The target was a bacterial DUF4250 domain-containing protein.

Target sequence: MKIDAEKTDINILLSIVNMKLRDDFSDLDDFSAYYDIKKEALEERLKNHGYEYSVSNKQFIKKA

Starting antibody Fv, numbered sequentially along each chain: VH: EVQLVQSGAEVKKPGESLKISCKGSGYTSDKNAIGWVRQMPGKGLEWMGYILMNIGTTRYSEKFKVQVTISADKSISTAYLQWSSLKASDTAMYYCARRLFRKGRNKGFDVWGQGTLVTVSS VL: DIVMTQTPLSLSVTPGQPASISCRSSQSVLHRNGKNLLHWYLQKPGQSPQLLIYEASNRASGVPDRFSGSGSGTDFTLKISRVEAEDVGVYYCMQNLKLPITFGQGTKVEIK

Predicted complex (target, then binder):
């Protein structure tokens, strides 16, 4: 499965990233490095759609 | 055989710059981090920071964030630790260590370099 | 920061006898995936650290089965069932659940 932080549908991106962070990877650095994704690009895309990375939960969650 | 080979011991004076290296060999993927660990004489291990070799992201311990620069040249599988101005308190052994990125497994630092002794004295 | 506290800091053992080292973390190192991101290292005299145990309980390749790790969350134990001369050195626990990565103070194991 290819993951493109800039082109993948936002709902699919959120779901895949959070699933992988839950099941396969220790944190966002591991996830992003494994898929050769720039962390900043991923975070910016999700932030623009109302999601912020929670370090404590290791998940992207809806901003208040 | 997976190896990390560090540059040789250094004797420096306060105020001098220094860049030490850690070259990896024997593995087929750049999906790893290289961390730097300080061991002051007679003391324990302190994580300084790491670099994600394939994407270039760096992370620093807050203690070391201003004091050193971590960088890499991935074309030669080499990470670097660099000081712009050494202090006597920088006298220590410096290790590099590797962590692989794998699905469902985190082995911490599974391969270590031999260490680079840095001595800073006036 | 997650503070890692080891006890004892020094341990003197008769050859062939068991040894046990405790590591306690100030916060849980248990990941949502059910794995404890807690690792054990041995630094033999004059050598680099080497991985012994990863994810609390898994032996690294080439590590003898007299070494075992256990625990979860905040309390972890490394056991050596029968200490041999080659086991002398300083043992460290390390967590990499949260940055900064942190080590315990070390436990020096000696033969008496």
């Amino acid at each position: 499965m290819k993951i493109d932080a800039e082109k993948t549908d936002i709902n699919i991106l959120l779901s895949i990233v959070n699933m992988k962070l839950r099941d396969d990877f220790s944190d966002l650095d591991d996830f992003s490095a494994y898929y050769d994704i720039k962390k900043e690009a991923l975070e910016e895309r999700l932030k623009n759609h109302g999601y912020e990375y929670s370090v404590s939960n290791k998940q992207f969650i809806k901003k208040a | 055989e997976v190896q990390l080979v560090q540059s040789g011991a250094e004797v420096k004076k306060p105020g001098e710059s220094l860049k030490i290296s850690c070259k990896g060999s024997g593995y087929t993927s750049d999906k790893n981090a290289i961390g730097w660990v300080r061991q002051m004489p007679g003391k324990g291990l302190e994580w300084m920071g790491y670099i994600l070799m394939n994407i270039g992201t760096t992370r620093y311990s807050e203690k070391f964030k201003v004091q050193v620069t971590i960088s890499a040249d991935k074309s030669i599988s080499t990470a670097y630790l660099q000081w712009s101005s050494l202090k006597a308190s920088d006298t220590a052994m410096y290790y590099c260590a590797r962590r692989l990125f794998r699905k469902g497994r985190n082995k911490g630092f599974d391969v270590w370099g031999q260490g680079t002794l840095v001595t800073v004295s006036s | 920061d997650i503070v890692m506290t080891q006890t004892p800091l020094s341990l003197s053992v008769t050859p062939g006898q068991p040894a046990s080292i405790s590591c306690r973390s100030s916060q849980s190192v248990l990941h949502r995936n059910g794995k404890n991101l807690l690792h054990w290292y041995l630094q033999k005299p004059g050598q680099s650290p080497q991985l012994l145990i990863y994810e609390a309980s898994n032996r690294a390749s080439g590590v003898p089965d007299r070494f075992s790790g256990s625990g979860s969350g905040t309390d972890f134990t490394l056991k050596i069932s029968r200490v041999e001369a080659e086991d002398v050195g300083v043992y460290y626990c390390m967590q990499n659940l949260k940055l900064p990565i942190t080590f315990g103070q070390g436990t020096k194991v000696e033969i008496k």

All the structures and outcomes that follow were computed rather than measured, and real binding may differ.

## Design 1

Heavy-chain K31V/G104A gave a far poorer predicted binder than the start. Lys31 had formed a salt bridge with target Asp36 and rested against target Tyr34, while Gly104 had shared a backbone hydrogen bond with target Asp24. The variant could not be placed reliably on the target, so its contacts were unknown, and neither mutation could be singled out.

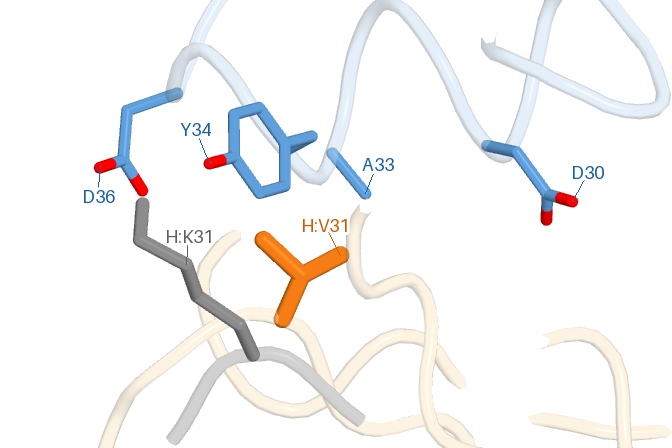
Heavy-chain K31V, laid onto the starting pose, with the old side chain gray, the new one orange, and target Asp30, Ala33, Tyr34 and Asp36 blue. The close-ups each come from a single predicted structure, whose polar contacts are dashed; the text counts only contacts that most of the models share.

## Design 2

Heavy-chain F101I produced a far better predicted binder and became the working design. In CDR-H3, phenylalanine had lain across Asp30, Ala33 and Tyr34 of a target helix. Isoleucine packed against Asp30 alone, and heavy-chain Lys31 lost a hydrogen bond to the target. So the contacts did not explain the gain, though a compact, beta-branched side chain may have suited the loop.

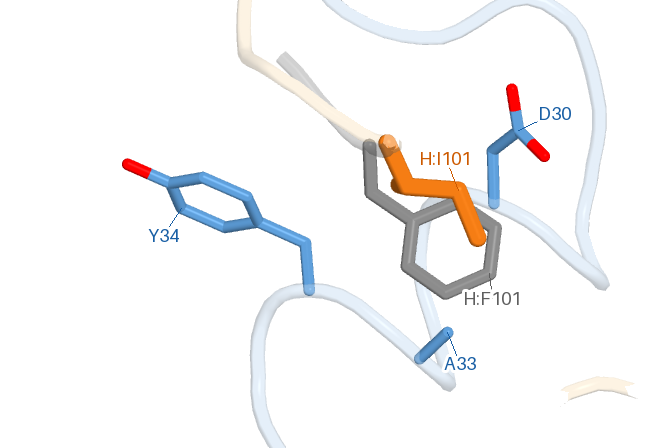
Heavy-chain F101I beside target Asp30, Ala33 and Tyr34.

## Design 3

Next came heavy-chain L52R with light-chain L37Q, a much poorer predicted binder. In CDR-H2, Leu52 had covered target Asp29 and Ala33. Arginine added salt bridges to target Asp27, Asp29 and Asp30, but two hydrogen bonds disappeared: heavy-chain Tyr50 to target Asp29, and heavy-chain Asn106 to target Ser26. Light-chain position 37 also lost its faint contact with Ser26. Those losses may have outweighed the new charge pairs.

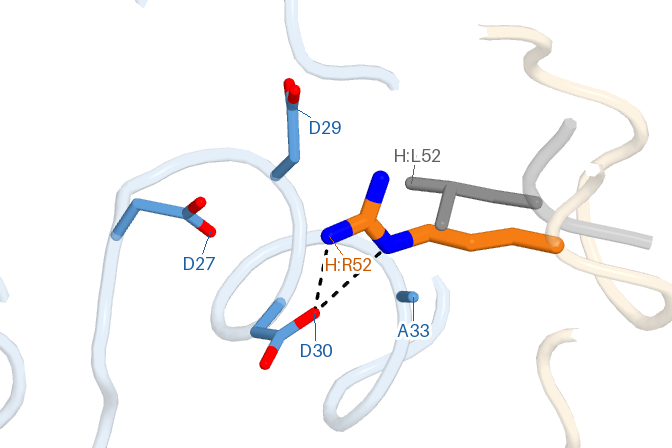
Heavy-chain L52R among target Asp27, Asp29, Asp30 and Ala33.

## Design 4

Heavy-chain I55K/T57D, both in CDR-H2, made a far poorer predicted binder. Ile55 had nestled against target Ser32, Ala33 and Asp36. Lysine kept only Ala33, adding a hydrogen bond to the backbone of target Ile37. Aspartate replaced a threonine that had grazed target Asp29. Reduced packing or extra negative charge near an acidic surface could have been responsible.

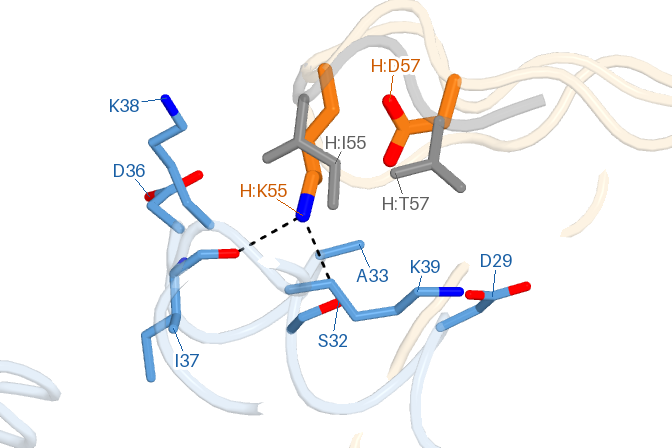
Heavy-chain I55K/T57D near target Asp29, Ser32, Ala33, Asp36 and Ile37.

## Design 5

Heavy-chain I55L left predicted binding about the same and was not kept. Leucine preserved isoleucine's contacts and also reached target Ile37, suggesting that either aliphatic shape fitted this end of the helix.

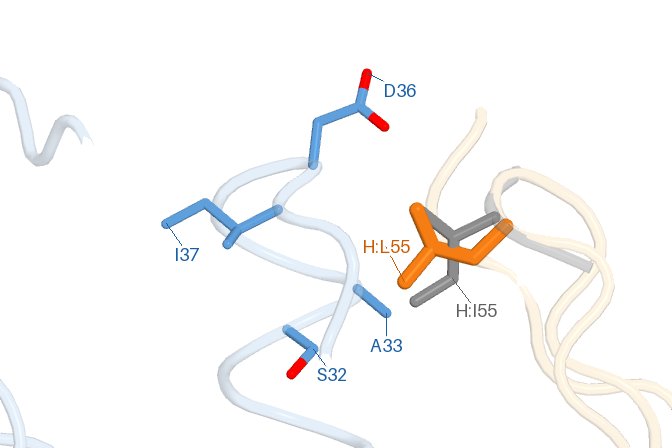
Heavy-chain I55L against target Ser32, Ala33, Asp36 and Ile37.

## Design 6

With heavy-chain I101L and light-chain L97I, the antibody was a poorer predicted binder. Leu101 only skimmed the target helix, giving up isoleucine's packing against Asp30. Light-chain Ile97 held target Lys58 as leucine had. That pointed toward position 101, although the mutations were not separated.

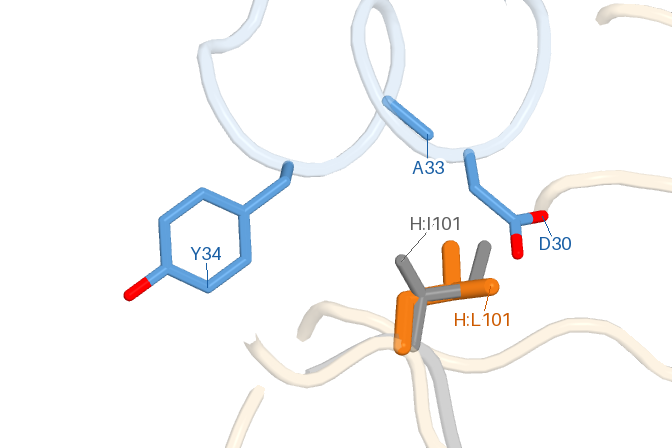
Heavy-chain I101L beside target Asp30, Ala33 and Tyr34.

## Design 7

Heavy-chain K103P with light-chain L97Y yielded a better predicted binder, and both were carried forward. In CDR-H3, Lys103 had sat close to another positive charge, target Lys20. Proline removed that likely repulsion while still packing against target Asp24, Phe25 and Tyr34. In CDR-L3, Tyr97 retained leucine's packing and backbone hydrogen bond with target Lys58. Heavy-chain Lys31 also regained its bond to the backbone of target Tyr34. Either mutation could have contributed.

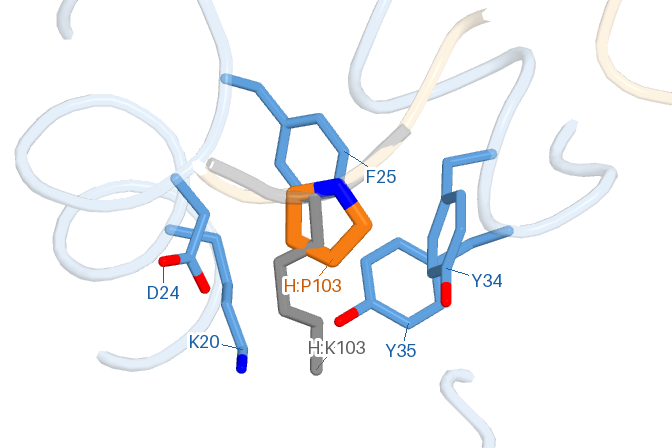
Heavy-chain K103P near target Lys20, Asp24, Phe25 and Tyr34.

## Design 8

Pairing heavy-chain I55L with light-chain N36S gave a comparable predicted binder, so the working design stood. Leucine touched the same three target residues as isoleucine, and light-chain position 36 made no lasting target contact with either side chain.

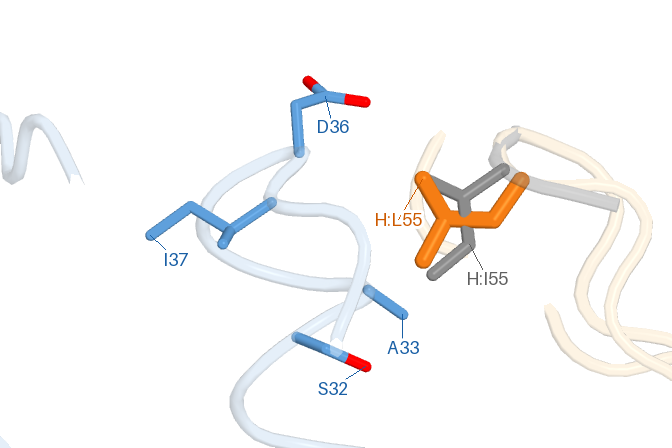
Heavy-chain I55L alongside target Ser32, Ala33, Asp36 and Ile37.

## Design 9

Heavy-chain R102I with light-chain K98L was a better predicted binder and became the working design. Both mutations replaced a positive charge with a hydrophobic side chain at the rim of the interface. Position 102 brushed the target before and after, while Leu98 made new, faint contacts with target Val55 and Lys58. Heavy-chain Ile101 gained packing against target Phe25. Such small shifts offered no firm explanation.

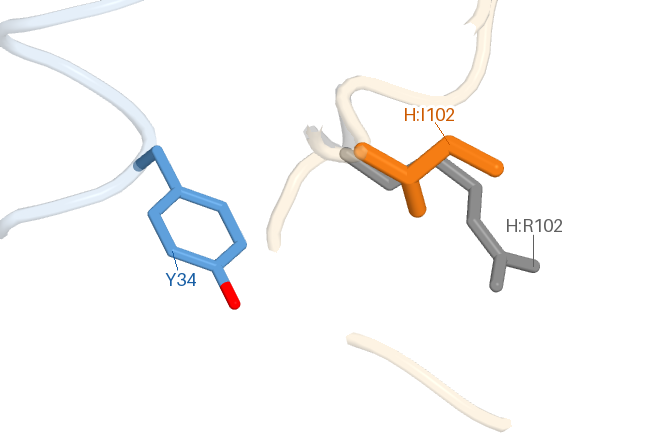
Heavy-chain R102I beside target Tyr34.

## Design 10

Light-chain H31Q/L98E resulted in a poorer predicted binder. His31, in CDR-L1, had hydrogen-bonded to the backbone of target Phe25 and Ser26 and leaned on target Lys58. Glutamine hardly reached that loop, Glu98 lost leucine's faint contacts, and heavy-chain Asn106 let go of target Ser26. A looser hold on the loop was a plausible cause.

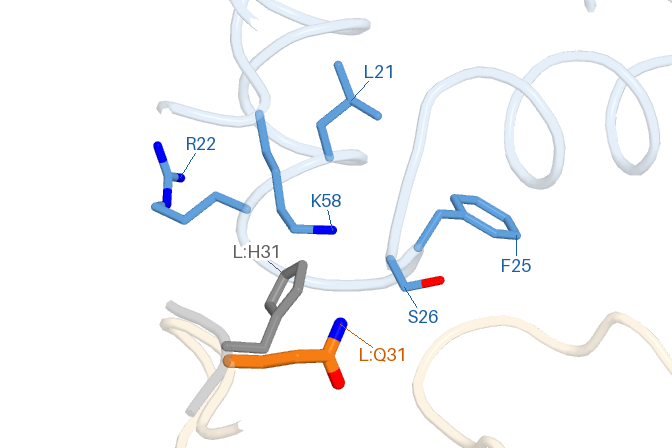
Light-chain H31Q near target Phe25, Ser26 and Lys58.

## Design 11

Combining heavy-chain N54H with light-chain H31Y made a much poorer predicted binder. In CDR-H2, His54 kept asparagine's hydrogen bond to target Asp36 but lost the one to the backbone of target Ala33. The larger Tyr31 touched more of the target, bonding to the backbone of Leu21 and Phe25, yet neither it nor heavy-chain Asn106 bonded to Ser26. Particular hydrogen bonds may have mattered more than added contact.

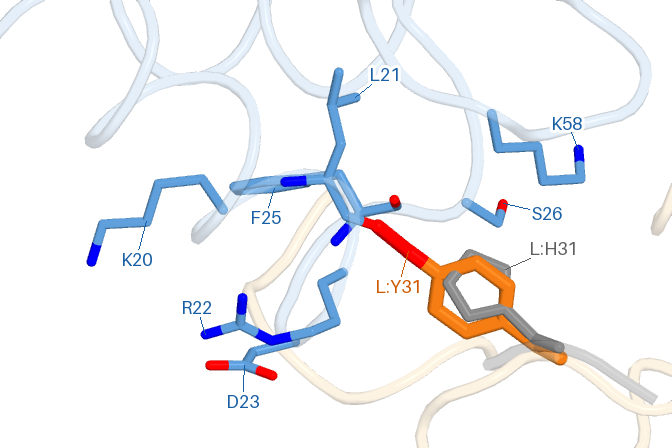
Light-chain H31Y among target Leu21, Arg22, Phe25, Ser26 and Lys58.

## Design 12

Heavy-chain G104R was neither a better nor a poorer predicted binder, and glycine stayed. Arginine preserved the backbone hydrogen bond with target Asp24 and added packing and a salt bridge there, while heavy-chain Ile101 slipped off target Phe25. The gains and the loss may have cancelled.

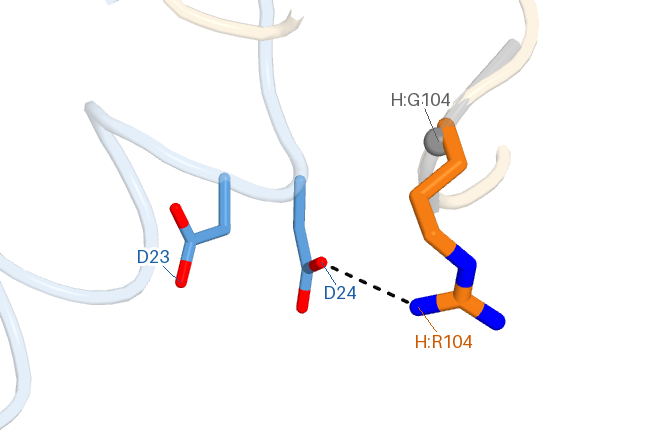
Heavy-chain G104R beside target Asp23 and Asp24.

## Design 13

Heavy-chain L52Y with light-chain R32S gave a similar predicted binder and was set aside. Tyr52 kept leucine's packing and added hydrogen bonds to target Asp30, but heavy-chain Tyr50 lost its bond to target Asp29. Light-chain Ser32 gave up arginine's hold on target Gln59 and bonded to the backbone of target Arg22. It looked like an even trade.

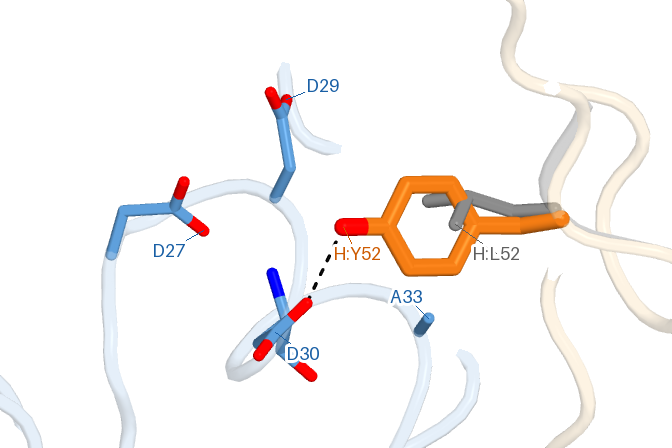
Heavy-chain L52Y near target Asp27, Asp29, Asp30 and Ala33.

## Design 14

After heavy-chain I55V/P103E, predicted binding was essentially unchanged, and neither mutation was adopted. The shorter valine no longer reached target Ser32. Glutamate kept proline's packing and formed a salt bridge with target Lys20, but it also lay near target Asp24, whose negative charge may have offset the benefit.

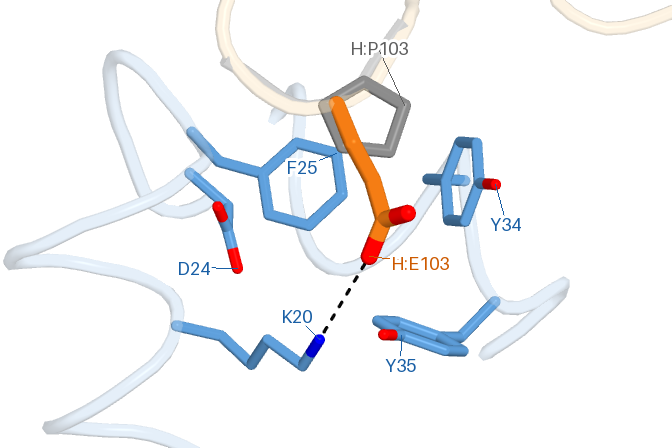
Heavy-chain P103E among target Lys20, Asp24, Phe25 and Tyr34.

## Design 15

Heavy-chain T57D with light-chain Y97R was a poorer predicted binder than the working design. Each mutation brought like charges together: Asp57 near target Glu40, and Arg97 near target Lys58. The backbone hydrogen bond to Lys58 survived, but light-chain positions 97 and 31 both stopped packing against it. Repulsion at either site could have contributed.

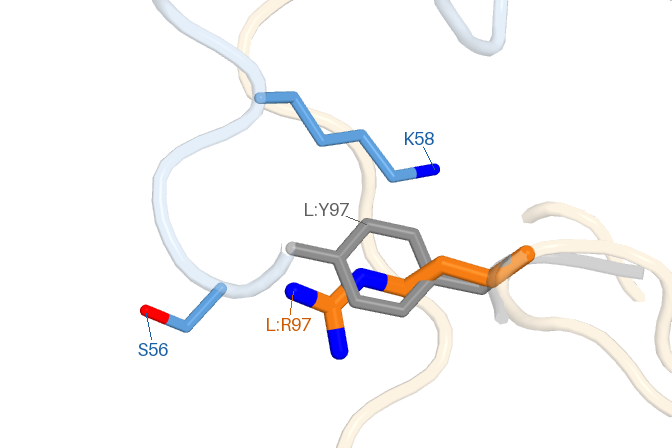
Light-chain Y97R beside target Ser56 and Lys58.

## What the predictions favored

The best overall was design 9, a far better predicted binder than the start, carrying heavy-chain F101I/R102I/K103P and light-chain L97Y/K98L.

Final sequence: VH: EVQLVQSGAEVKKPGESLKISCKGSGYTSDKNAIGWVRQMPGKGLEWMGYILMNIGTTRYSEKFKVQVTISADKSISTAYLQWSSLKASDTAMYYCARRLIIPGRNKGFDVWGQGTLVTVSS VL: DIVMTQTPLSLSVTPGQPASISCRSSQSVLHRNGKNLLHWYLQKPGQSPQLLIYEASNRASGVPDRFSGSGSGTDFTLKISRVEAEDVGVYYCMQNYLLPITFGQGTKVEIK

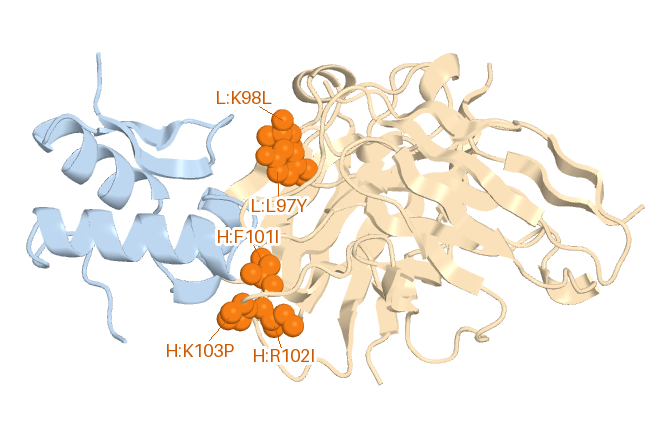
The final complex, with the target pale blue, the binder pale orange, and side chains that differ from the start as orange spheres.

So what did this target want? Along its acidic helix, the predictions favored designs in which heavy-chain Lys31, Arg59 and Arg99 paired with target Asp36, Asp29 and Asp30, respectively, supported by hydrogen bonds from heavy-chain Tyr50 and Asn54. Heavy-chain packing was best served by leucine or tyrosine at 52, an aliphatic residue at 55 and, most clearly, isoleucine at 101.

Around target Asp24 to Ser26 and Lys58, they favored proline or glutamate at heavy-chain 103, a backbone hydrogen bond from heavy-chain 104, histidine at light-chain 31 and a bulky, uncharged residue at light-chain 97. Hydrophobic residues at heavy-chain 102 and light-chain 98 helped as a pair.

The predictions argued against bringing like charges together and against sacrificing the hydrogen bonds to target Ser26, though that evidence came from paired mutations. And no design that added a salt bridge was a better predicted binder.